# Fitting a nanobody to a polysaccharide deacetylase

A phenylalanine sits on the surface of a polysaccharide deacetylase from Pseudomonadota, offering an aromatic ring in a largely helical site rich in charged side chains. That site is our target, and the binder is a nanobody. Every structure and effect here is predicted, with no binding measurements involved.

Target sequence: MNPTPIDDSQSWQLLADELDCWRALDRTPTLWWRDDDAEQDSEALQRLCRLSREFAIPLSLAVIPAGADESLRPLFQFTPRLQALQHGYSHQNHAPASKRKCELGDDRPLSDIMEQLSRGRVRLTQLLGQAFVPALVPPWNRLSEALVDQLQSQDFVGLSTLGPRQAEVASGLRLNHVHIDLINWREGRCFAGDAQVLGQLINHLRQRRLAEVDPQEATGLMSHHLAHDEGCWDFLERLFGFLDDQPVRWLTGAELFNPAG

Starting nanobody: QVKLQESGGGLVQPGGSLRLSCASSVPVSSINYVGWYRQAPGKQRELVAGINSGGTANYADSVKGRFTISRDDAKNTVFLQMNSLTTEDTAVYYCNALIRRRRGGGEYWGQGTQVTVSS

In silico complex, binder last:
């Protein structure tokens, strides 16, 4: 009989311990769930929405406007607190091969980017109405600084990329990022493992509690329904089931980016 | 172990009605969401009606006004009443139950029941 490794079970206990620290301070951690790359309905997207319904957890779906169509509407009809954010325009790489991939960088005229983003915002507004929150989620989580300065003039209210935010608002945009990635993109594009994913969650929660980063930034879970293996799906179910017994609060896209509503 | 059993399918003329039943091995009151899906040959499975634990029902546009989902806690069953059926309603209909579970998900499917709308 081989000894059982003490890695995954210990990681879940460490999460419970961190949440106990928040409870001891009479503080409730805020969380949110962002999923990227939606265009049209699919079995994976239906499964994602079933998870949202199963656990009553709001889902912010970053939708690629150029590929979006009416097949998305039933998902929003059937899934309470499902909201759409804008995922660039077409998720097309415009960076040269020598640079990291980017749709919204300084590799083409700013005016062309702004026209596409405005077209995308109009399209998602027409398609999804009140379920659409005009916060930008750049493909590959990259955009130029020049574009950030112009997004408010294009009627965007928010921006979401990666890692702890440096300010609540920048250039008139509310910032709410994601901090947890389920997928090991470098090695096999598969589930990254309980210890790694829980470590990301624990680290941001701890940093907020200790005021090493903005304590008010909700800790964001990033998923990619089209890239999930069964490990990713199983982990989401286990995480959501675990957190259902914990005093945490899941936020909608509207609560994060448009709280005056 | 949660088991779902659909019944009530069959052959019906256009304009006719059928009532599908989804019997549950656990109390229906403990189920967080029940959905009726259908899958026509060559098409993706689609959600056509759903009902949450609070009794709020939602419908796909293609069936709204014709289909009614309901829960009967005493019979431990969820029903789908289908009226004014057309040939486009021909499909296998599946019951899906979502039950929150500690440290894991609880999604359950029935085996399906065939509905055929034909002259």
């Amino acid at each position: 009989m081989n000894p059982t490794p003490i890695d995954d079970s210990q990681s879940w206990q460490l999460l419970a311990d961190e949440l106990d620290c928040w409870r001891a301070l009479d503080r409730t951690p805020t969380l949110w769930w962002r999923d990227d790359d939606a265009e049209q309905d699919s079995e994976a997207l239906q499964r994602l929405c079933r998870l949202s319904r199963e656990f009553a957890i709001p889902l912010s779906l970053a939708v690629i406007p150029a590929g979006a169509d009416e097949s998305l509407r039933p998902l929003f009809q059937f899934t309470p607190r499902l909201q759409a954010l804008q995922h660039g325009y077409s998720h097309q790489n415009h960076a040269p091969a020598s640079k990291r991939k980017c749709e919204l960088g300084d590799d083409r005229p700013l005016s062309d980017i702004m026209e596409q983003l405005s077209r995308g915002r109009v399209r998602l507004t027409q398609l999804l109405g009140q379920a659409f929150v005009p916060a930008l989620v750049p493909p590959w989580n990259r955009l130029s600084e020049a574009l950030v300065d112009q997004l408010q003039s294009q009627d965007f209210v928010g921006l979401s990329t990666l890692g702890p935010r440096q300010a609540e608002v920048a250039s008139g945009l509310r910032l709410n990022h994601v901090h947890i990635d389920l997928i090991n993109w470098r090695e096999g594009r598969c589930f990254a493992g309980d210890a790694q994913v829980l470590g990301q969650l624990i680290n941001h929660l701890r940093q907020r509690r200790l005021a090493e980063v903005d304590p008010q930034e909700a800790t964001g879970l990033m998923s990619h329904h089209l890239a999930h293996d069964e490990g990713c799906w199983d982990f989401l179910e286990r995480l959501f089931g675990f957190l259902d017994d914990q005093p945490v609060r899941w936020l909608t896209g509207a609560e994060l980016f448009n709280p005056a509503g | 172990q949660v088991k779902l059993q659909e019944s009530g399918g069959g052959l019906v003329q256009p304009g006719g009605s059928l009532r599908l039943s989804c019997a549950s091995s656990v109390p229906v009151s403990s189920i967080n969401y029940v959905g009726w899906y259908r899958q026509a040959p060559g098409k993706q499975r689609e959600l056509v009606a759903g009902i949450n634990s609070g009794g709020t029902a939602n419908y796909a546009d293609s069936v709204k006004g014709r289909f009614t989902i309901s829960r009967d806690d005493a019979k431990n069953t969820v029903f789908l009443q289908m009226n004014s059926l057309t040939t486009e309603d021909t499909a296998v209909y599946y019951c899906n139950a979502l039950i929150r579970r500690r440290r894991g998900g609880g999604e359950y499917w029935g085996q399906g029941t065939q509905v055929t709308v034909s002259s």

Numbering runs sequentially along each chain, without an antibody scheme. The phenylalanine is target F78, initially contacted by nanobody L47, N58 and A60. The nanobody's third binding loop, CDR3, stretches from target R50 and E54 to D244 and D245.

A script chooses the mutations, building each variant on the working design, meaning the best so far.

## R102→Y + G104→K + G105→R

In CDR3, R102 forms a salt bridge with target D245, G104 grazes target E237 and R238, and G105's backbone hydrogen-bonds to E237. Is this variant a predicted gain, a loss or neutral?

Result: A large predicted loss.

No reliable binding pose emerges. Glycine permits backbone turns that other residues resist, so replacing these two may distort the loop.

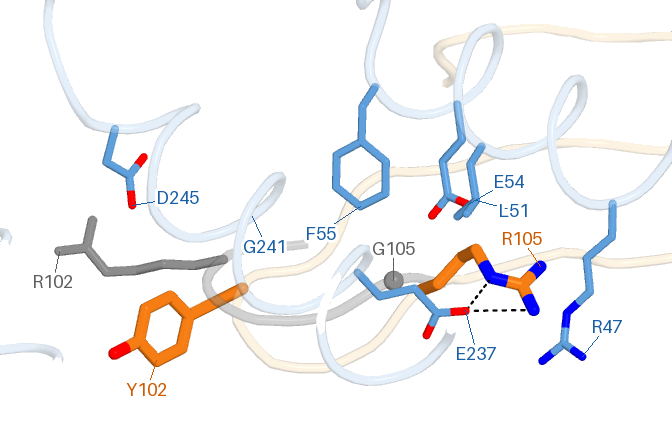
Nanobody G105→R and R102→Y near target E54, E237 and D245, with old side chains gray, new ones orange and target residues blue. Only one of the repeated predictions is pictured each time, with dashes for its possible hydrogen bonds; some don't hold up in repeat predictions, and the text doesn't count them.

## Y33→N + N58→A + I99→L

Y33 in CDR1 rests against target R53, N58 in CDR2 meets target F78, and I99 in CDR3 brushes target E54. What do these mutations do to predicted affinity?

Result: They reduce it sharply in the model.

The nanobody's placement becomes uncertain. Losing tyrosine's broad contact with arginine is one possible cause.

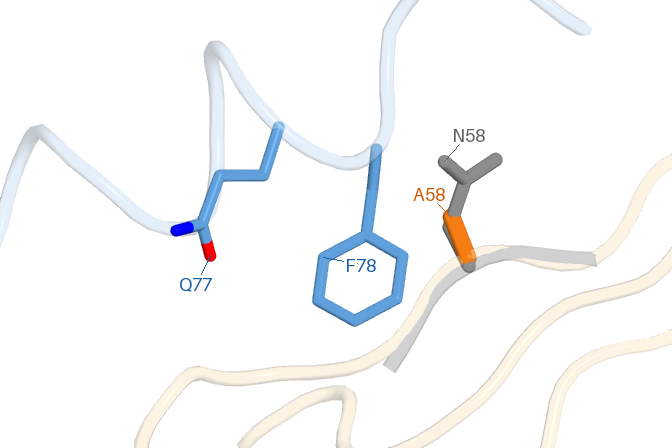
Nanobody N58→A beside target Q77 and F78.

## N58→T + N96→E + R103→L

Nanobody N58 lies against target F78. In CDR3, N96 skims target R50, and R103 sits near the like-charged target R238. How does predicted affinity change?

Result: It probably falls a long way.

Removing a repulsion and offering R50 an acid both sound sensible, yet no convincing complex forms. The original contacts don't explain why.

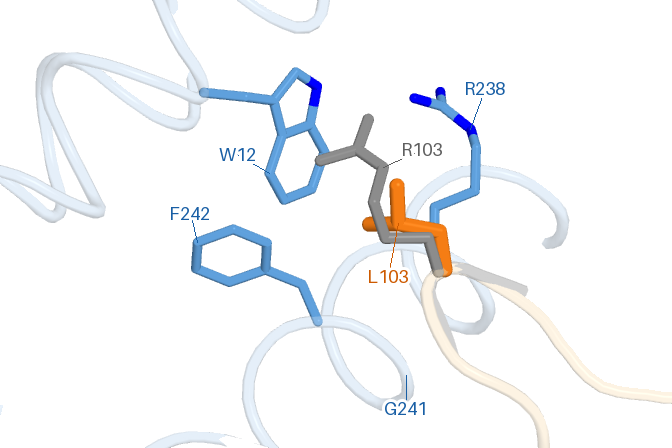
Nanobody R103→L near target W12, R238 and F242.

## L98→W + I99→Y + G105→M

CDR3's L98 nestles against target R50, R53 and E54. Its neighbor I99 grazes E54, while G105's backbone bonds to target E237. Is the added bulk an improvement or a liability?

Result: A serious predicted liability.

The model finds no dependable pose. Tryptophan may be too large for leucine's place along the helix, though the other mutations could contribute.

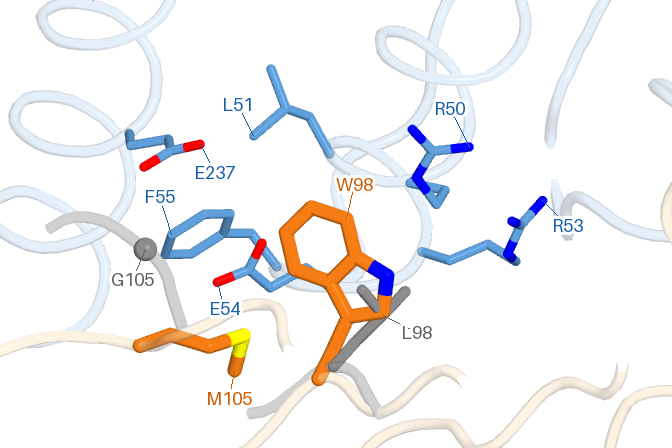
Nanobody L98→W and G105→M, overlaid on the earlier pose, with target R50, R53, E54 and E237.

## L98→I + R100→G + G105→A

In CDR3, R100 leans on target F55, hydrogen-bonds to its backbone and pairs with target D244. Nanobody L98 contacts target R50, R53 and E54, and G105 bonds to target E237. How would this variant fare against the working design?

Result: Likely far worse in predicted binding.

Its contacts cannot be read with confidence. Glycine leaves no side chain to cover F55, and isoleucine's earlier branch may fit the helix poorly.

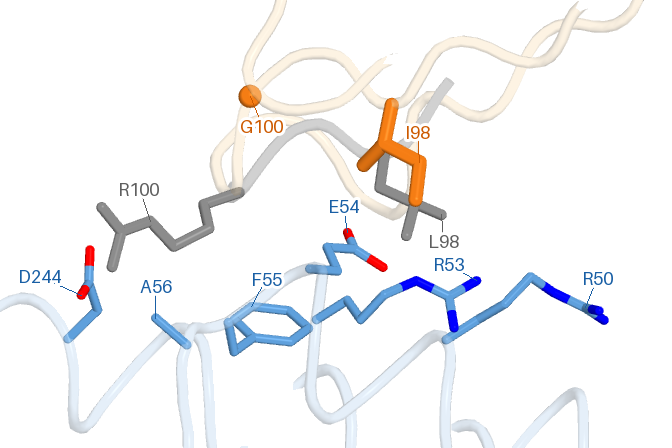
Nanobody R100→G and L98→I with target R50, R53, E54, F55 and D244.

## R101→T

R101 in CDR3 makes only glancing contact with target F55 and G241. Would ordering this variant give us a better binder?

Result: No, it is predicted to be worse.

The pose becomes uncertain, which such light contacts do little to explain. The starting sequence remains the working design.

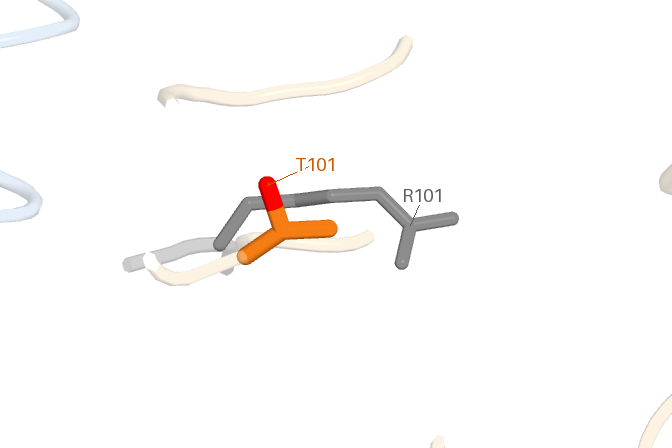
Nanobody R101→T, with no target residue close enough to draw.

## N58→G + R100→K + R101→T

Nanobody N58 touches target F78, R100 engages target F55 and D244, and R101 skims target F55 and G241. Should we expect a gain, a loss or no change?

Result: A predicted gain, and all three mutations enter the working design.

K100 keeps the F55 packing and D244 salt bridge, G58 only brushes target Q77 and F78, and T101 has no lasting contact. Elsewhere, nanobody N32 gains a hydrogen bond to target E54's backbone, while Y33 settles against F78 and bonds to its backbone. The framework gives up hydrogen bonds from Y37 to target R53 and from R45 to target Q46, along with W109's packing against target R50.

The nanobody seems to shift its grip toward CDR1. Since R101→T alone is unfavorable, the benefit probably depends on one or both companion mutations.

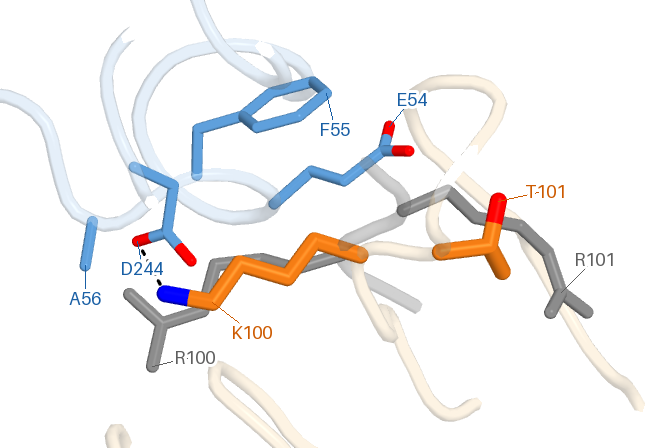
Nanobody R100→K and R101→T near target E54, F55 and D244.

## Y33→H + G104→R + G105→D

Nanobody Y33 now contacts target R53, F78 and P80. In CDR3, G104 grazes target E54, and G105's backbone hydrogen-bonds to it. What happens to predicted affinity?

Result: It drops steeply in the model.

No trustworthy pose remains. Histidine may lack the reach of tyrosine's hydroxyl, and replacing the glycines could strain the loop.

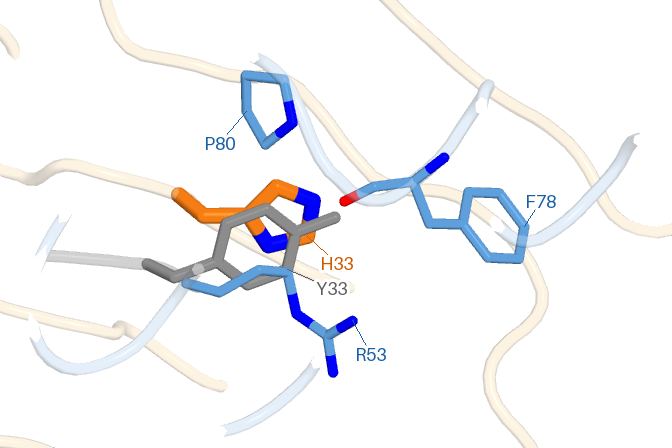
Nanobody Y33→H among target R53, F78 and P80.

## I99→V + G104→L + E107→Q

These CDR3 residues touch lightly: I99 and G104 at target E54, and E107 at target R50. Which way does predicted affinity move?

Result: Probably far downward.

The complex is unresolved, and those faint contacts offer little explanation. Lost flexibility at G104 or lost attraction to R50 might matter.

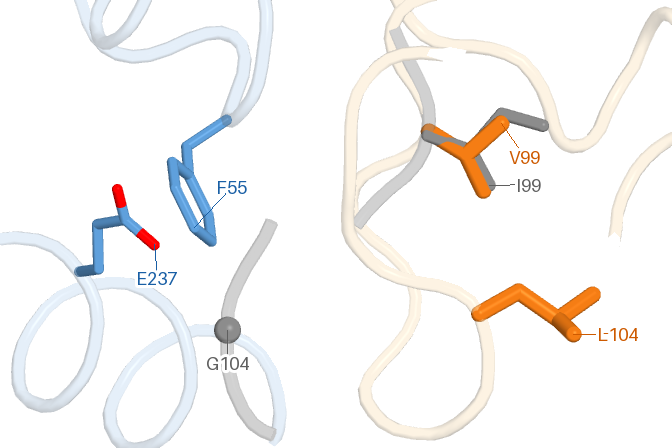
Nanobody G104→L and I99→V, overlaid on the earlier pose, with target F55 and E237.

## G106→P

G106 in CDR3 hydrogen-bonds through its backbone to target E54. Does proline help or hinder?

Result: It greatly hinders predicted binding.

The model cannot place the nanobody reliably. Proline lacks a backbone NH and restricts backbone rotation, and either property could disrupt the approach to E54.

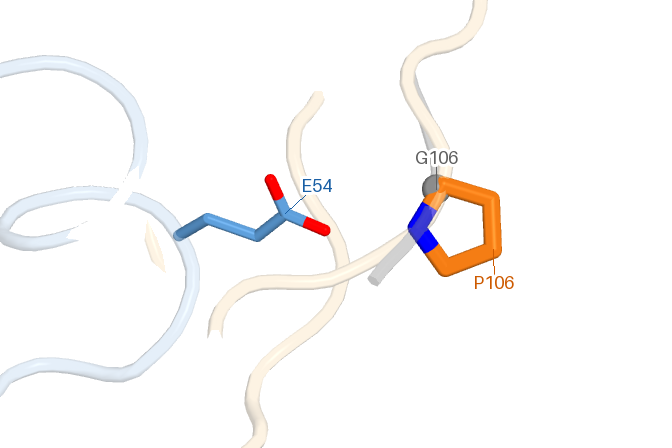
Nanobody G106→P, overlaid on the earlier pose, beside target E54.

## Y33→Q + L98→D + E107→Y

Nanobody Y33 spans target R53, F78 and P80, L98 lies along target R50, R53 and E54, and E107 brushes R50. How would a binder with these mutations compare?

Result: It is expected to bind far worse than the working design.

No clear pose emerges. Two packing side chains become more polar, and aspartate may also repel E54, but their effects cannot be separated.

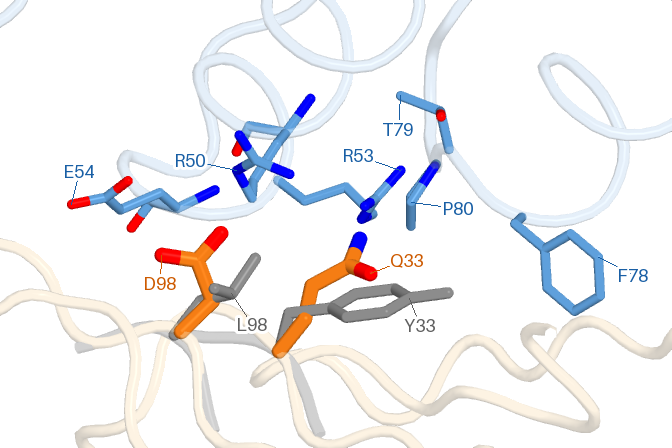
Nanobody Y33→Q and L98→D, overlaid on the earlier pose, with target R50, R53, E54, F78 and P80.

## N52→D + I99→L + R102→S

N52 in CDR2 rests on target P80. In CDR3, I99 skims target E54, and R102 now has no persistent contact. Would this be a better binder to order?

Result: Yes, a far better one by prediction, and all three mutations carry forward.

D52 still rests on P80, L99 still skims E54, and S102 has no steady partner, so the contacts don't explain the gain. Reduced positive charge or a more favorable loop shape might contribute, but no single mutation can take the credit.

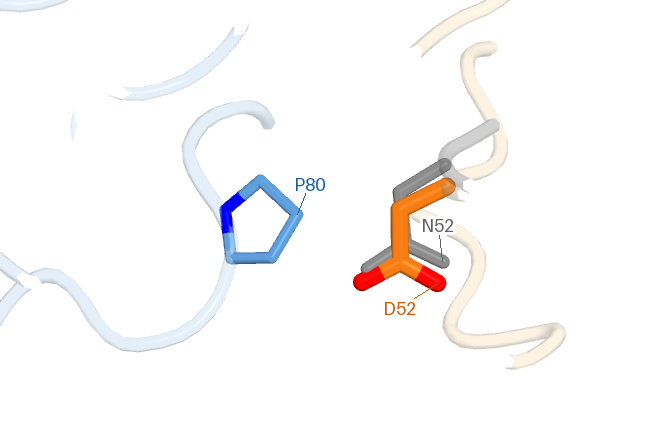
Nanobody N52→D beside target P80.

## L98→I + L99→S + G106→L

In CDR3, L98 sits against target R50, R53 and E54, while L99 and G106 lightly touch E54. Is the prediction a gain, a loss or neutral?

Result: A large loss in predicted binding.

The binding geometry becomes uncertain. Changing the branching at position 98 or crowding position 106 could unsettle the loop around E54.

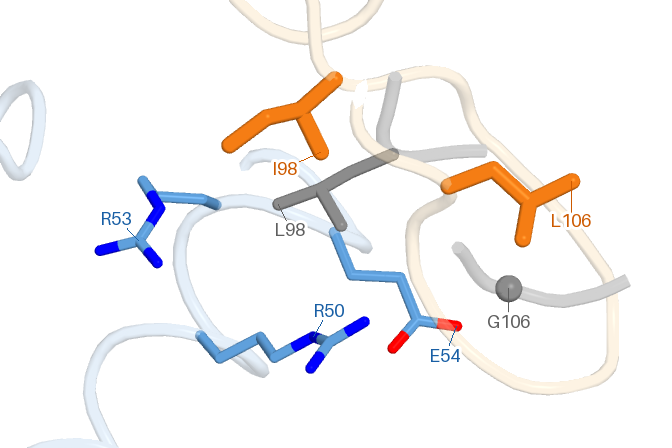
Nanobody L98→I and G106→L with target R50, R53 and E54.

## N32→Y + Y59→L + G106→Y

CDR1's N32 contacts target E54 and A56 and hydrogen-bonds to E54's backbone. CDR2's Y59 grazes target Q77 and F78, and CDR3's G106 grazes E54. What does this combination do to predicted affinity?

Result: It reduces computed affinity greatly.

There is no dependable complex to inspect. Tyrosine probably cannot reproduce asparagine's close approach to the backbone, and a ring at position 106 may add crowding.

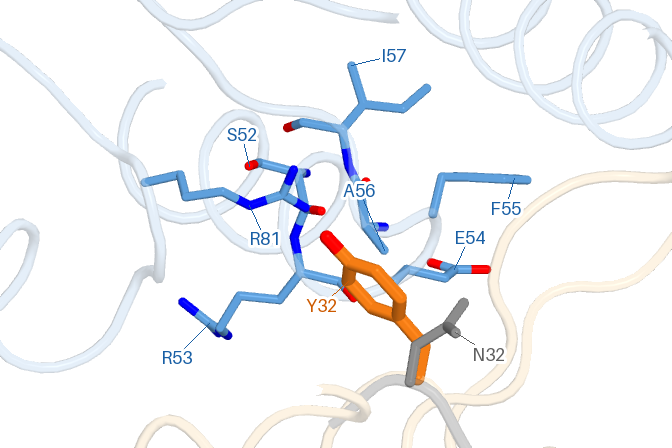
Nanobody N32→Y, overlaid on the earlier pose, near target R53, E54, A56 and R81.

## K100→P

K100 in CDR3 lies against target F55 and D244, forming a salt bridge with the latter. How does proline change predicted affinity?

Result: It probably raises it, and P100 joins the working design.

Proline keeps both packing contacts. Its nanobody neighbors take over the polar work, with S102 hydrogen-bonding to D244 and R103 supplying the salt bridge. Nanobody E107 also settles against target R50, while Y33 loses its packing with target F78 but keeps the backbone bond.

A plausible reading is that proline holds CDR3 in a shape that presents those neighbors to the target.

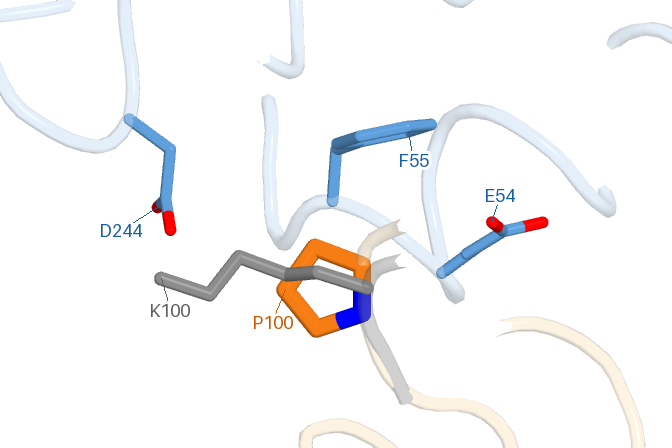
Nanobody K100→P with target E54, F55 and D244.

## Y59→L + L98→N + E107→Y

Nanobody Y59 brushes target Q77 and F78, L98 contacts target R50, R53 and E54, and E107 forms a salt bridge with R50. Are these mutations an asset or a liability?

Result: A major liability for predicted binding.

The model settles on no reliable arrangement. Tyrosine cannot keep the salt bridge, and asparagine offers less nonpolar surface than leucine, so both may contribute.

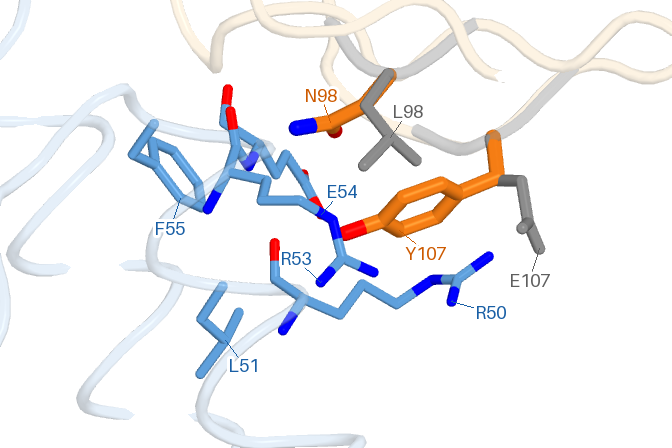
Nanobody E107→Y and L98→N, overlaid on the earlier pose, with target R50, R53 and E54.

## Y33→D

Y33 in CDR1 rests against target R53 and P80 and hydrogen-bonds to target F78's backbone. How would aspartate fare in its place?

Result: Likely far worse in predicted binding.

No convincing pose is found. An acid could in principle pair with R53, but that apparently cannot replace tyrosine's ring and reach.

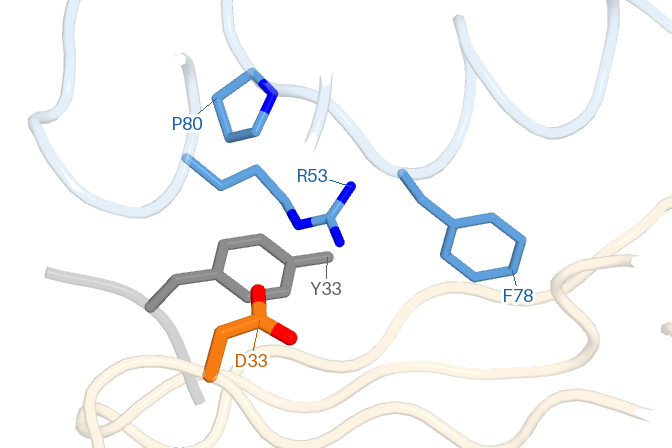
Nanobody Y33→D among target R53, F78 and P80.

## What this target wants from a binder

The best design overall carries N52→D + N58→G + I99→L + R100→P + R101→T + R102→S. It is predicted to bind far better than the start, with a confidently modelled interface.

Final nanobody: QVKLQESGGGLVQPGGSLRLSCASSVPVSSINYVGWYRQAPGKQRELVAGIDSGGTAGYADSVKGRFTISRDDAKNTVFLQMNSLTTEDTAVYYCNALLPTSRGGGEYWGQGTQVTVSS

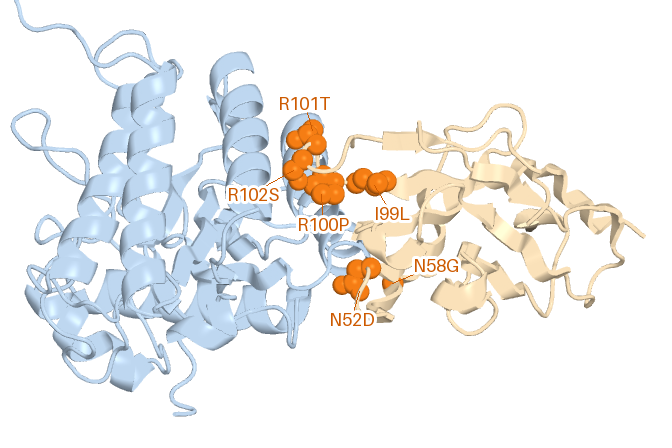
The whole final complex, with the target pale blue, the nanobody pale orange and side chains that differ from the start as orange spheres.

The predictions favor close packing around target R53, with tyrosine at nanobody position 33 and leucine at 98. Y33 also reaches target P80 and the backbone of F78, and a single mutation supports its importance. Every replacement of L98 fares badly, though always alongside other mutations. Around this core, nanobody N32 bonds to target E54's backbone, L47 covers target F78, D52 meets target P80, and D61 hydrogen-bonds to target Q77.

In CDR3, the predictions favor proline at 100 against target F55, a small hydrogen-bonding residue at 102 and a positive one at 103 for target D244, and an acid at 107 for target R50.

They argue against smaller polar residues at nanobody position 33, proline at 106 and, less directly, reshaping L98 or adding side chains to the glycines at 104 to 106. The loop appears to benefit from stiffness where it meets target F55 and from freedom to turn where it passes target E54.